# Interface edits in a minibinder against a Faecalibaculum rodentium carbohydrate-binding protein

## The starting interface

The starting design was a 67-residue minibinder that lay with two helices against a carbohydrate-binding protein from Faecalibaculum rodentium.

Target sequence, possibly a single domain of the protein: VNHLVFDEEQFKAHVKQEQEAAALAEAEAKLAEVSRDALLAGVDDEVALTMTCLYPEWQAGQEYKTGNRLRFGDGGFIKVLQDHKSQADWLPGDTPSLYAVIADPAIEWPEWEQRYGENPYMAGDKVTFEGERYICKRDNVSHSPEELPDAWEKAE

Starting binder sequence: SSLEEILEKVKEEIMEEQAKNYKELYAKNEERARKLMNKALKVFYPGYTDEELREKERKAFDKAYLQ

Predicted complex (target, then binder):
Amino acid sequence: VNHLVFDEEQFKAHVKQEQEAAALAEAEAKLAEVSRDALLAGVDDEVALTMTCLYPEWQAGQEYKTGNRLRFGDGGFIKVLQDHKSQADWLPGDTPSLYAVIADPAIEWPEWEQRYGENPYMAGDKVTFEGERYICKRDNVSHSPEELPDAWEKAE
Amino acid sequence: SSLEEILEKVKEEIMEEQAKNYKELYAKNEERARKLMNKALKVFYPGYTDEELREKERKAFDKAYLQ
């Protein structure tokens, strides 16, 4: 009788210790996950471009926040421009109001892309448009060299 | 584990993952791969000496080659 009571109390103490260890391990894993996210978020775009593999791939159905960085397509790296839940009909390549390409600084004349008020072209920005090089003349330009030629200077 | 130990483990895991992604580049152009790793190391280990960063870099690539 006392043997059975003693064994039951030892079993309960063991189970409690295992539950506490599991809870601590889960808390440490969550802290590590949050810490990774914070470290990667604190990197500027230039450095983040050297470590794109560390950022998640874009997926539909995900809650994204402004500033999140994601891989998309074949080698693409993008930044989220507005808080939203992603959808299959709003792909990063098709939705410039929600996503911007993070430009590789080694490309001096990146291809012109449609931008919106959250990420417009600024004076001095360089682009290639239909095989020709242009320099943006004004701040807050979203239109192409064809759509608004007065805002762009052909560089040749 | 302390917060500092968890943070260091996370930083080491990030650097190891980065080194794995640079394995092919490292084989073709070691200098460029090391420059890119050093750029990342300086962000996560501000204030470390060049010798300390080189040791972190070495450790990350060693772990990446062990798979």

All structures and changes in binding were computed, and none was measured in the laboratory.

Along the binder's first helix, Leu3, Ile6, Val10, Lys11 and Ile14 covered a helical stretch of the target from Glu28 to Leu40. Binder Glu17 formed a salt bridge with target Arg36, while binder Gln18 and Tyr22 hydrogen-bonded to the backbone of target Thr50. From the second helix, Leu36 rested on target Thr50, Lys39 paired with target Glu46, and Val43 and Phe44 met nonpolar target side chains. Each step below was compared with the baseline, the best design up to that point.

## The helices around target Leu39 and Thr50

The first step put aspartate in place of binder Glu17 and was predicted to be damaging. The shorter acid kept the salt bridge to target Arg36 and the contact with target Leu54. Elsewhere, binder Gln18 lost its hydrogen bond to target Thr50, while binder Arg32 gained salt bridges to target Glu46 and Asp104. This suggested a shift in the pose that the new charge pairs did not repay.

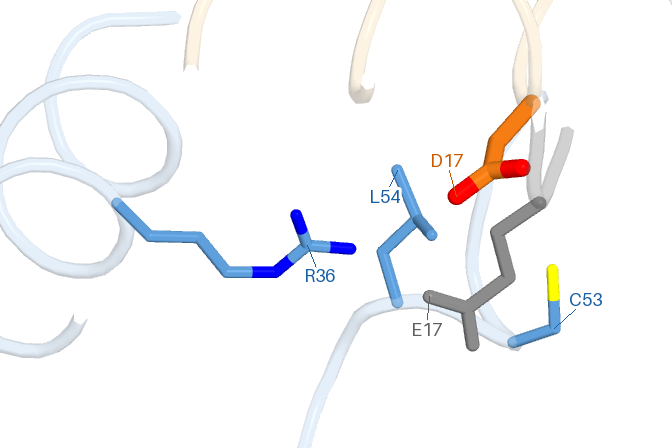
Aspartate in place of binder Glu17 near target Arg36, Cys53 and Leu54, with the old side chain gray, the new one orange and target residues blue. In every panel, a dashed line is a polar contact in that particular model; some don't hold up in repeat predictions, and the text doesn't count them.

Valine in place of binder Ile6, together with phenylalanine in place of Ile14, was expected to give a much weaker binder. Ile6 had touched target Glu28, Leu31 and Ala32, and Ile14 had lain against target Leu39 and Leu40. The variant could not be placed reliably on the target. Lost packing from the smaller valine or crowding by the ring might have been responsible.

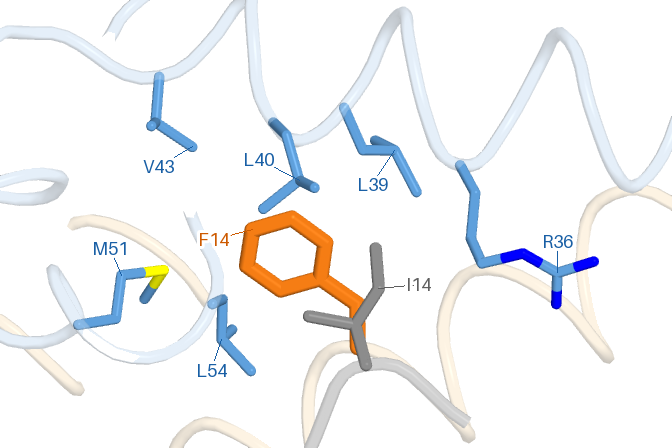
Phenylalanine in place of binder Ile14 among target Arg36, Leu39, Leu40, Val43, Met51 and Leu54.

Glutamine in place of binder Leu36 was predicted to be severely damaging. The leucine had rested on target Thr50, and without it no dependable binding arrangement emerged. A polar amide is costly to bury, so it may have been a poor substitute for a hydrocarbon side chain here.

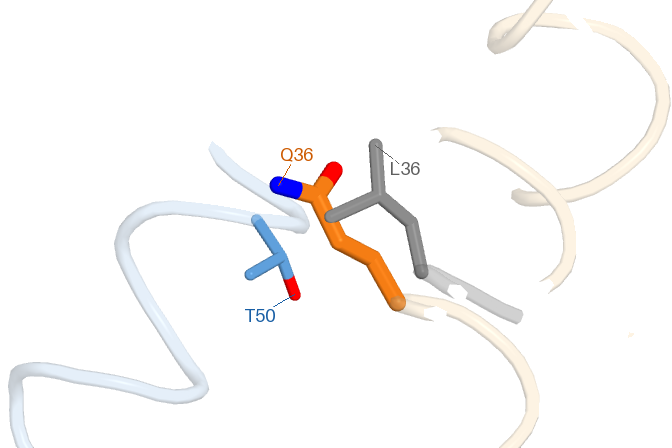
Glutamine in place of binder Leu36 beside target Thr50.

With phenylalanine in place of binder Gln18, the design was expected to be a stronger binder. The glutamine had hydrogen-bonded to the backbone of target Thr50 and touched target Met51, whereas the ring packed against both. Binder Asn21 took up a hydrogen bond to that backbone, and binder Ile14 and Glu17 reached target Met51 and Cys53, respectively. Binder Glu17 lost its bridge to target Arg36, and binder Leu36 left target Thr50. Better nonpolar coverage, with the backbone still satisfied, probably explained the gain. This design became the baseline.

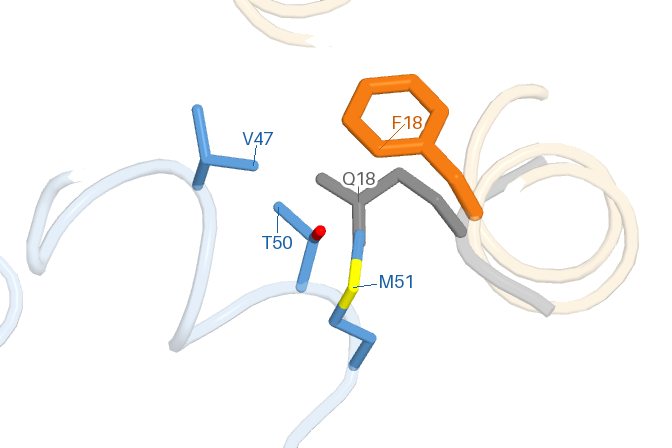
Phenylalanine in place of binder Gln18 near target Val47, Thr50 and Met51, with the old binder laid onto the new pose.

The next step combined isoleucine in place of binder Val10 with glutamate in place of Arg32, and was predicted to be highly damaging. Isoleucine touched target Ala32, Arg36 and Leu39 just as valine had. The arginine, however, had formed salt bridges with target Glu46 and Asp104, and its replacement set a negative charge close to that same Glu46. Repulsion was the likelier cause, although the edits were not separated.

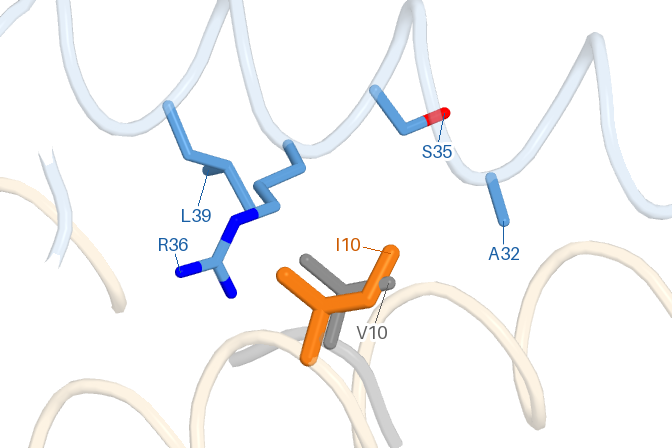
Isoleucine in place of binder Val10 near target Ala32, Ser35, Arg36 and Leu39.

Tyrosine in place of both binder Phe18 and Leu36 gave what was expected to be a far weaker binder. Tyr18 kept the packing on target Thr50 and Met51 and added a hydrogen bond to the threonine. Tyr36 touched target Glu46, as the leucine had in this baseline, and also target Thr50. Yet binder Asn21 lost its backbone hydrogen bond, binder Ile14 left target Met51, and binder Leu25 left target Thr50. The bulkier side chains may have displaced their neighbours.

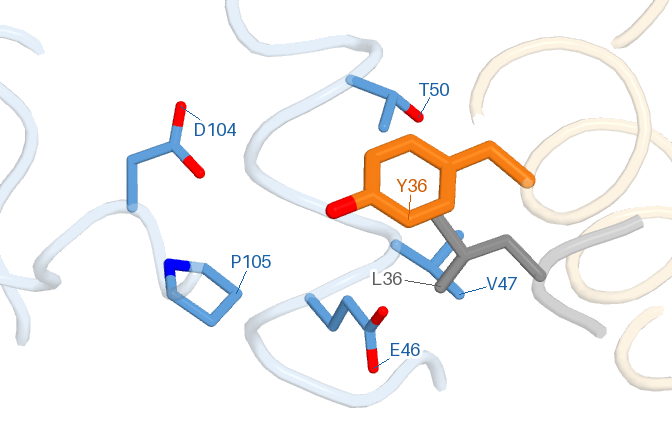
Tyrosine in place of binder Leu36 near target Glu46, Val47, Thr50, Asp104 and Pro105.

Lysine in place of binder Leu36 was predicted to be very damaging. It lay on target Thr50 instead of target Glu46 and made no salt bridge. The first helix also rearranged: binder Ile14 traded target Met51 for Arg36, and binder Asn21 lost its hydrogen bond and replaced Glu17 against target Cys53. Taken with the glutamine and tyrosine variants, this suggested that position 36 needed a moderately sized, wholly nonpolar side chain.

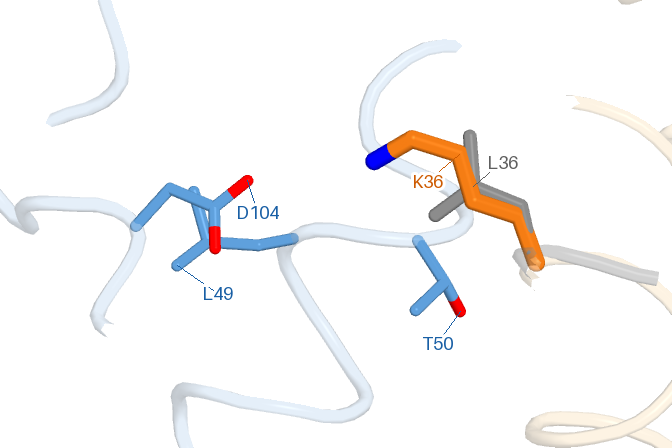
Lysine in place of binder Leu36 near target Leu49, Thr50 and Asp104, with the old binder laid onto the new pose.

For methionine in place of binder Ile14, the expectation was a weaker binder. Methionine retained target Leu39, Leu40 and Leu54 but lost target Met51. The compact, branched isoleucine apparently fitted this nonpolar patch better than a flexible chain, a reading also compatible with the earlier phenylalanine variant.

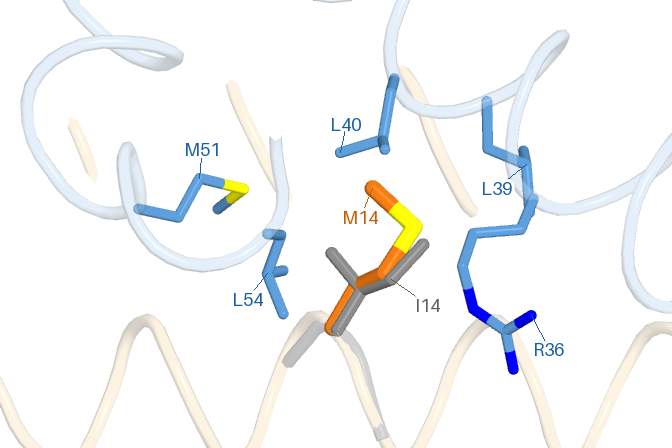
Methionine in place of binder Ile14 among target Arg36, Leu39, Leu40, Met51 and Leu54.

## Charged positions and the nonpolar surface beside them

Isoleucine in place of binder Phe18, with arginine in place of Lys39, was predicted to be tolerated, with no clear change. Isoleucine held target Met51 but no longer reached target Thr50. Arginine preserved the lysine's salt bridges to target Asp44 and Glu46 and its packing on target Val47. The pair conserved both nonpolar character and positive charge, which may have been enough. The baseline kept Phe18 and Lys39.

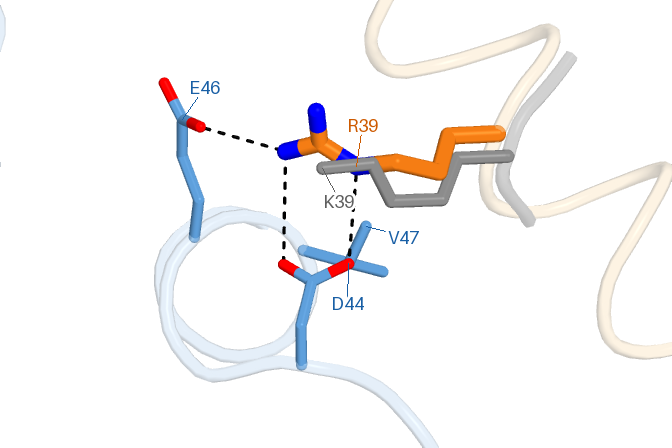
Arginine in place of binder Lys39 near target Asp44, Glu46 and Val47.

A step with tyrosine in place of binder Lys11 and leucine in place of Glu17 was expected to produce a much weaker binder. Lys11 had lain on target Leu39, and Glu17 on target Met51, Cys53 and Leu54. Although these partners might seem to invite more hydrophobic residues, the variant found no credible docked position, leaving no contacts to explain the loss.

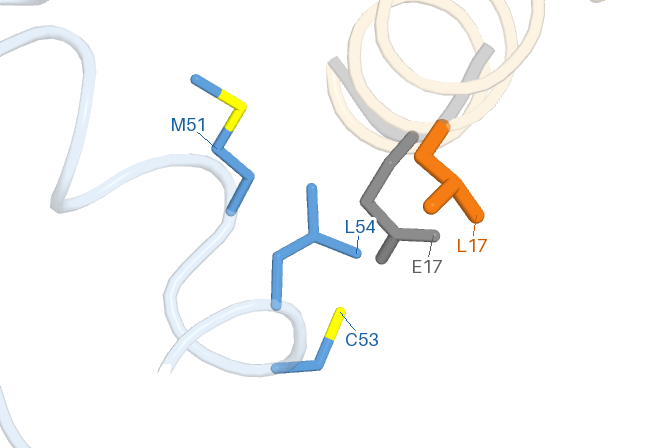
Leucine in place of binder Glu17 near target Met51, Cys53 and Leu54.

Lysine in place of binder Val43 was predicted to be tolerated, leaving binding about level. The valine had touched the target's own Val43, whereas lysine lay against target Gly42 and hydrogen-bonded to its backbone. One modest contact seemed to have been exchanged for another, and the edit was not kept.

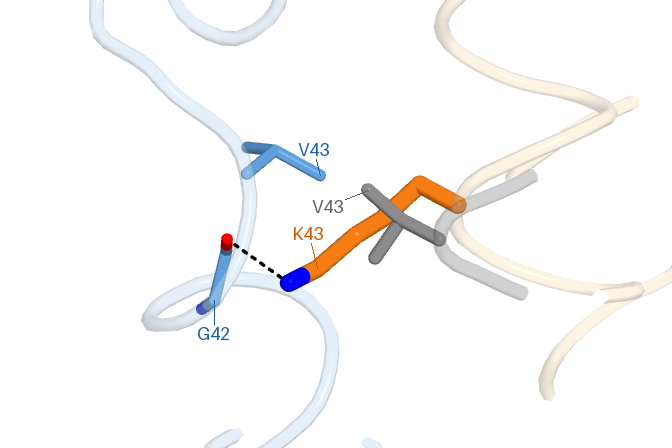
Lysine in place of binder Val43 beside target Gly42 and Val43.

Glutamine in place of binder Arg32 was predicted to be damaging. A hydrogen bond to target Glu46 replaced the salt bridges to target Glu46 and Asp104. Removing the charge cost less than the earlier step that included its reversal, consistent with this acidic patch preferring a positive partner.

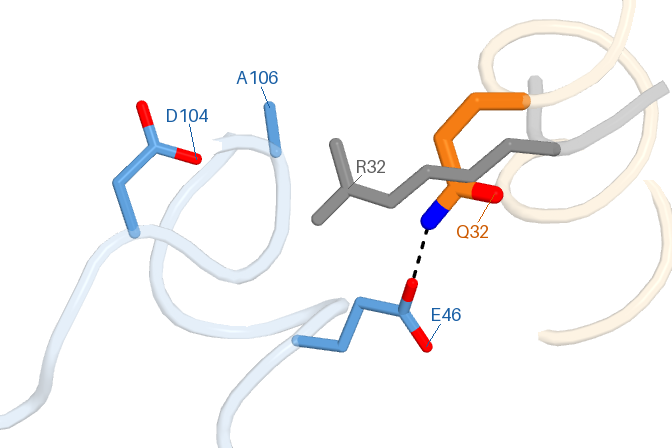
Glutamine in place of binder Arg32 near target Glu46, Asp104 and Ala106.

Aspartate in place of binder Glu13 was expected to make neither a stronger nor a weaker binder. The glutamate had bridged to target Arg36, but the shorter acid held no lasting contact, and binder Phe18 slipped off target Met51. The bridge evidently contributed little, perhaps because water competed for it. Glu13 was retained.

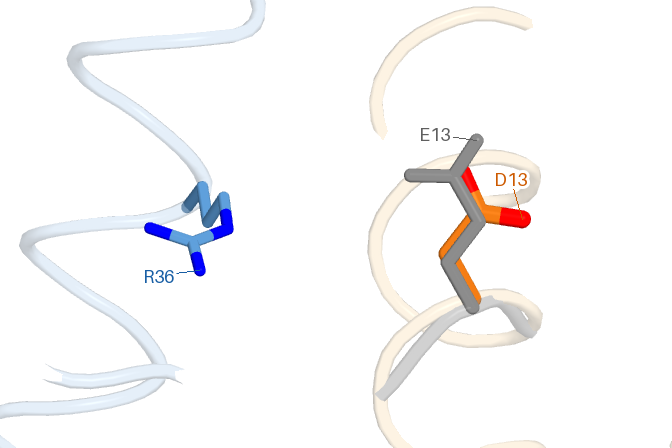
Aspartate in place of binder Glu13 beside target Arg36.

Lysine in place of binder Glu17, paired with tyrosine in place of Phe18, was predicted to be damaging. Lysine kept only target Leu54, giving up target Met51 and Cys53, while tyrosine packed on target Thr50 and Met51 as before. The thinner contact at position 17 was a plausible cause, but the added hydroxyl could not be excluded.

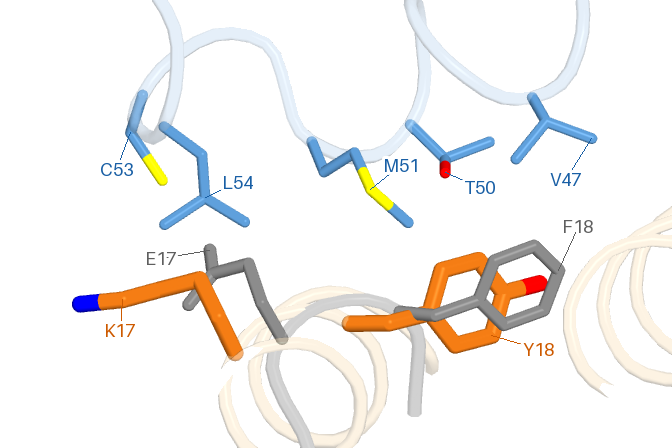
Lysine in place of binder Glu17 and tyrosine in place of Phe18 near target Val47, Thr50, Met51, Cys53 and Leu54.

With lysine in place of binder Leu7 and isoleucine in place of Phe18, the design was expected to be a far weaker binder. Leu7 had packed against target Leu39, whereas lysine only grazed target Ser35. Isoleucine again kept target Met51 and lost Thr50. Because it had been tolerated in another pairing, the loss of nonpolar contact at position 7 was the more probable cause.

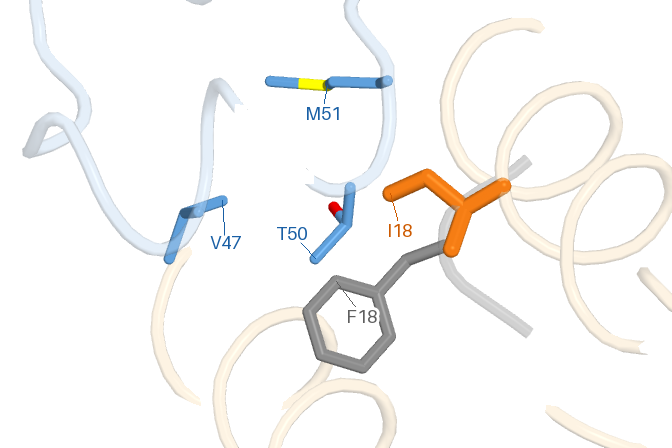
Isoleucine in place of binder Phe18 near target Val47, Thr50 and Met51.

Lysine in place of binder Glu13 and leucine in place of Phe18 were together predicted to be tolerated, with little net effect. The bridge to target Arg36 disappeared as lysine made no stable contact, and leucine covered target Thr50 and Met51 as the ring had. This suggested that position 18 did not strictly need an aromatic residue. Neither edit was kept.

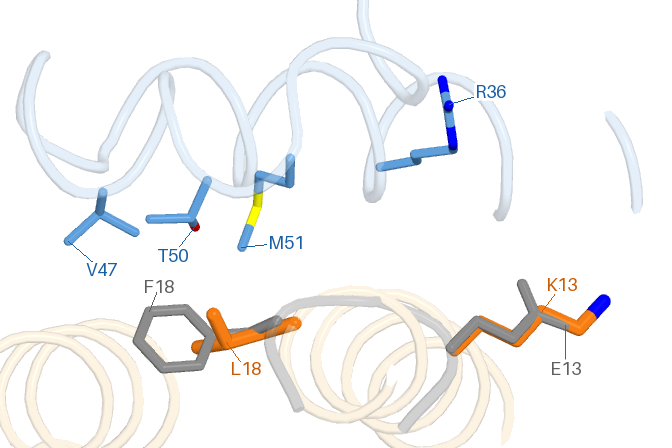
Leucine in place of binder Phe18 and lysine in place of Glu13 near target Arg36, Val47, Thr50 and Met51.

## The interface edges near target Gly42 and Leu49

Threonine in place of binder Val43, with asparagine in place of Gln67, was predicted to be tolerated without benefit. Threonine, similar in shape to valine, still touched target Val43, and neither terminal residue engaged the target steadily. Binder Phe18 lost contact with target Met51 at no evident cost. The baseline stood.

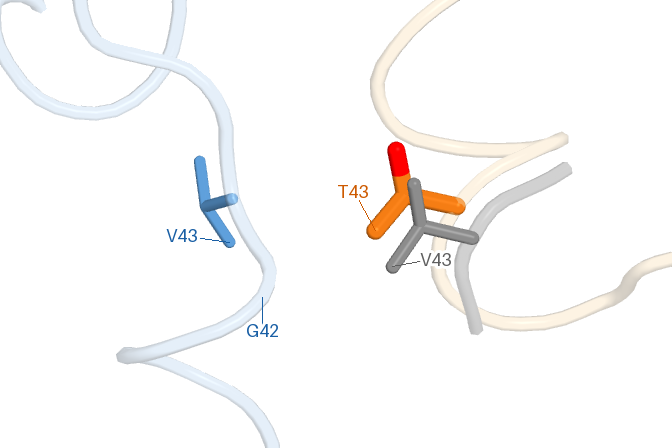
Threonine in place of binder Val43 beside target Gly42 and Val43.

Arginine in place of binder Leu25, together with tyrosine in place of Val43, was predicted to be advantageous. Arginine kept the leucine's contact with target Thr50, extended to target Leu49 and formed a salt bridge with target Asp104. Binder Arg32 gave up that aspartate and packed on target Pro105. Tyrosine kept the contact with target Val43, added target Leu39 and Gly42, and hydrogen-bonded to the leucine's backbone. Binder Val10 and Lys11 left that leucine, while binder Asn21 and Ala40 gained packing on target Thr50 and Val47, respectively. Both new side chains combined packing with a polar bond, so either or both could have supplied the gain. Both were carried forward.

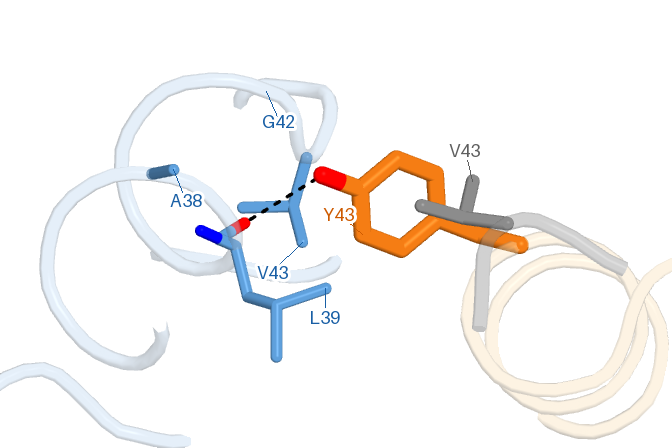
Tyrosine in place of binder Val43 near target Ala38, Leu39, Gly42 and Val43.

## The resulting design

The best design carried phenylalanine in place of Gln18, arginine in place of Leu25 and tyrosine in place of Val43. Its interface was modelled with confidence, and it was expected to be a much stronger binder than the start.

Final binder sequence: SSLEEILEKVKEEIMEEFAKNYKERYAKNEERARKLMNKALKYFYPGYTDEELREKERKAFDKAYLQ

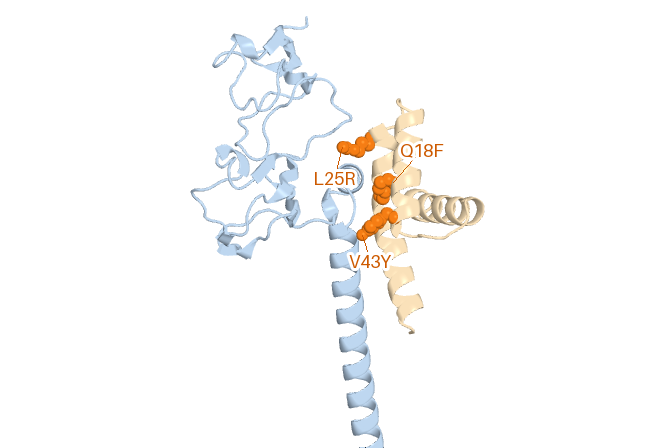
The whole final complex, with the target pale blue, the binder pale orange and the side chains that differ from the start as orange spheres.

## What the target favored

The predictions favored nonpolar side chains over target Leu39, Leu40, Val47, Thr50, Met51 and Leu54. On the binder, this meant isoleucine at 14, leucine at 36 and phenylalanine at 18, where leucine and isoleucine were also tolerated in paired edits. Leucine at 7 and glutamate at 17 appeared worth keeping, as did Asn21 for its hydrogen bond to the target backbone.

The target's acidic Asp44, Glu46 and Asp104 favored positive partners, supplied by binder Arg32, lysine or arginine at 39, and Arg25. That last residue was advantageous in combination with binder Tyr43, which packed beside target Gly42. Binder position 13 appeared permissive.

The predictions argued against polar or charged residues at binder position 36, loss of positive charge at 32, methionine at 14 and aspartate at 17. With less certainty, because they appeared only in paired edits, they also disfavored lysine at 7, phenylalanine at 14, leucine or lysine at 17, and tyrosine at 18 or 36.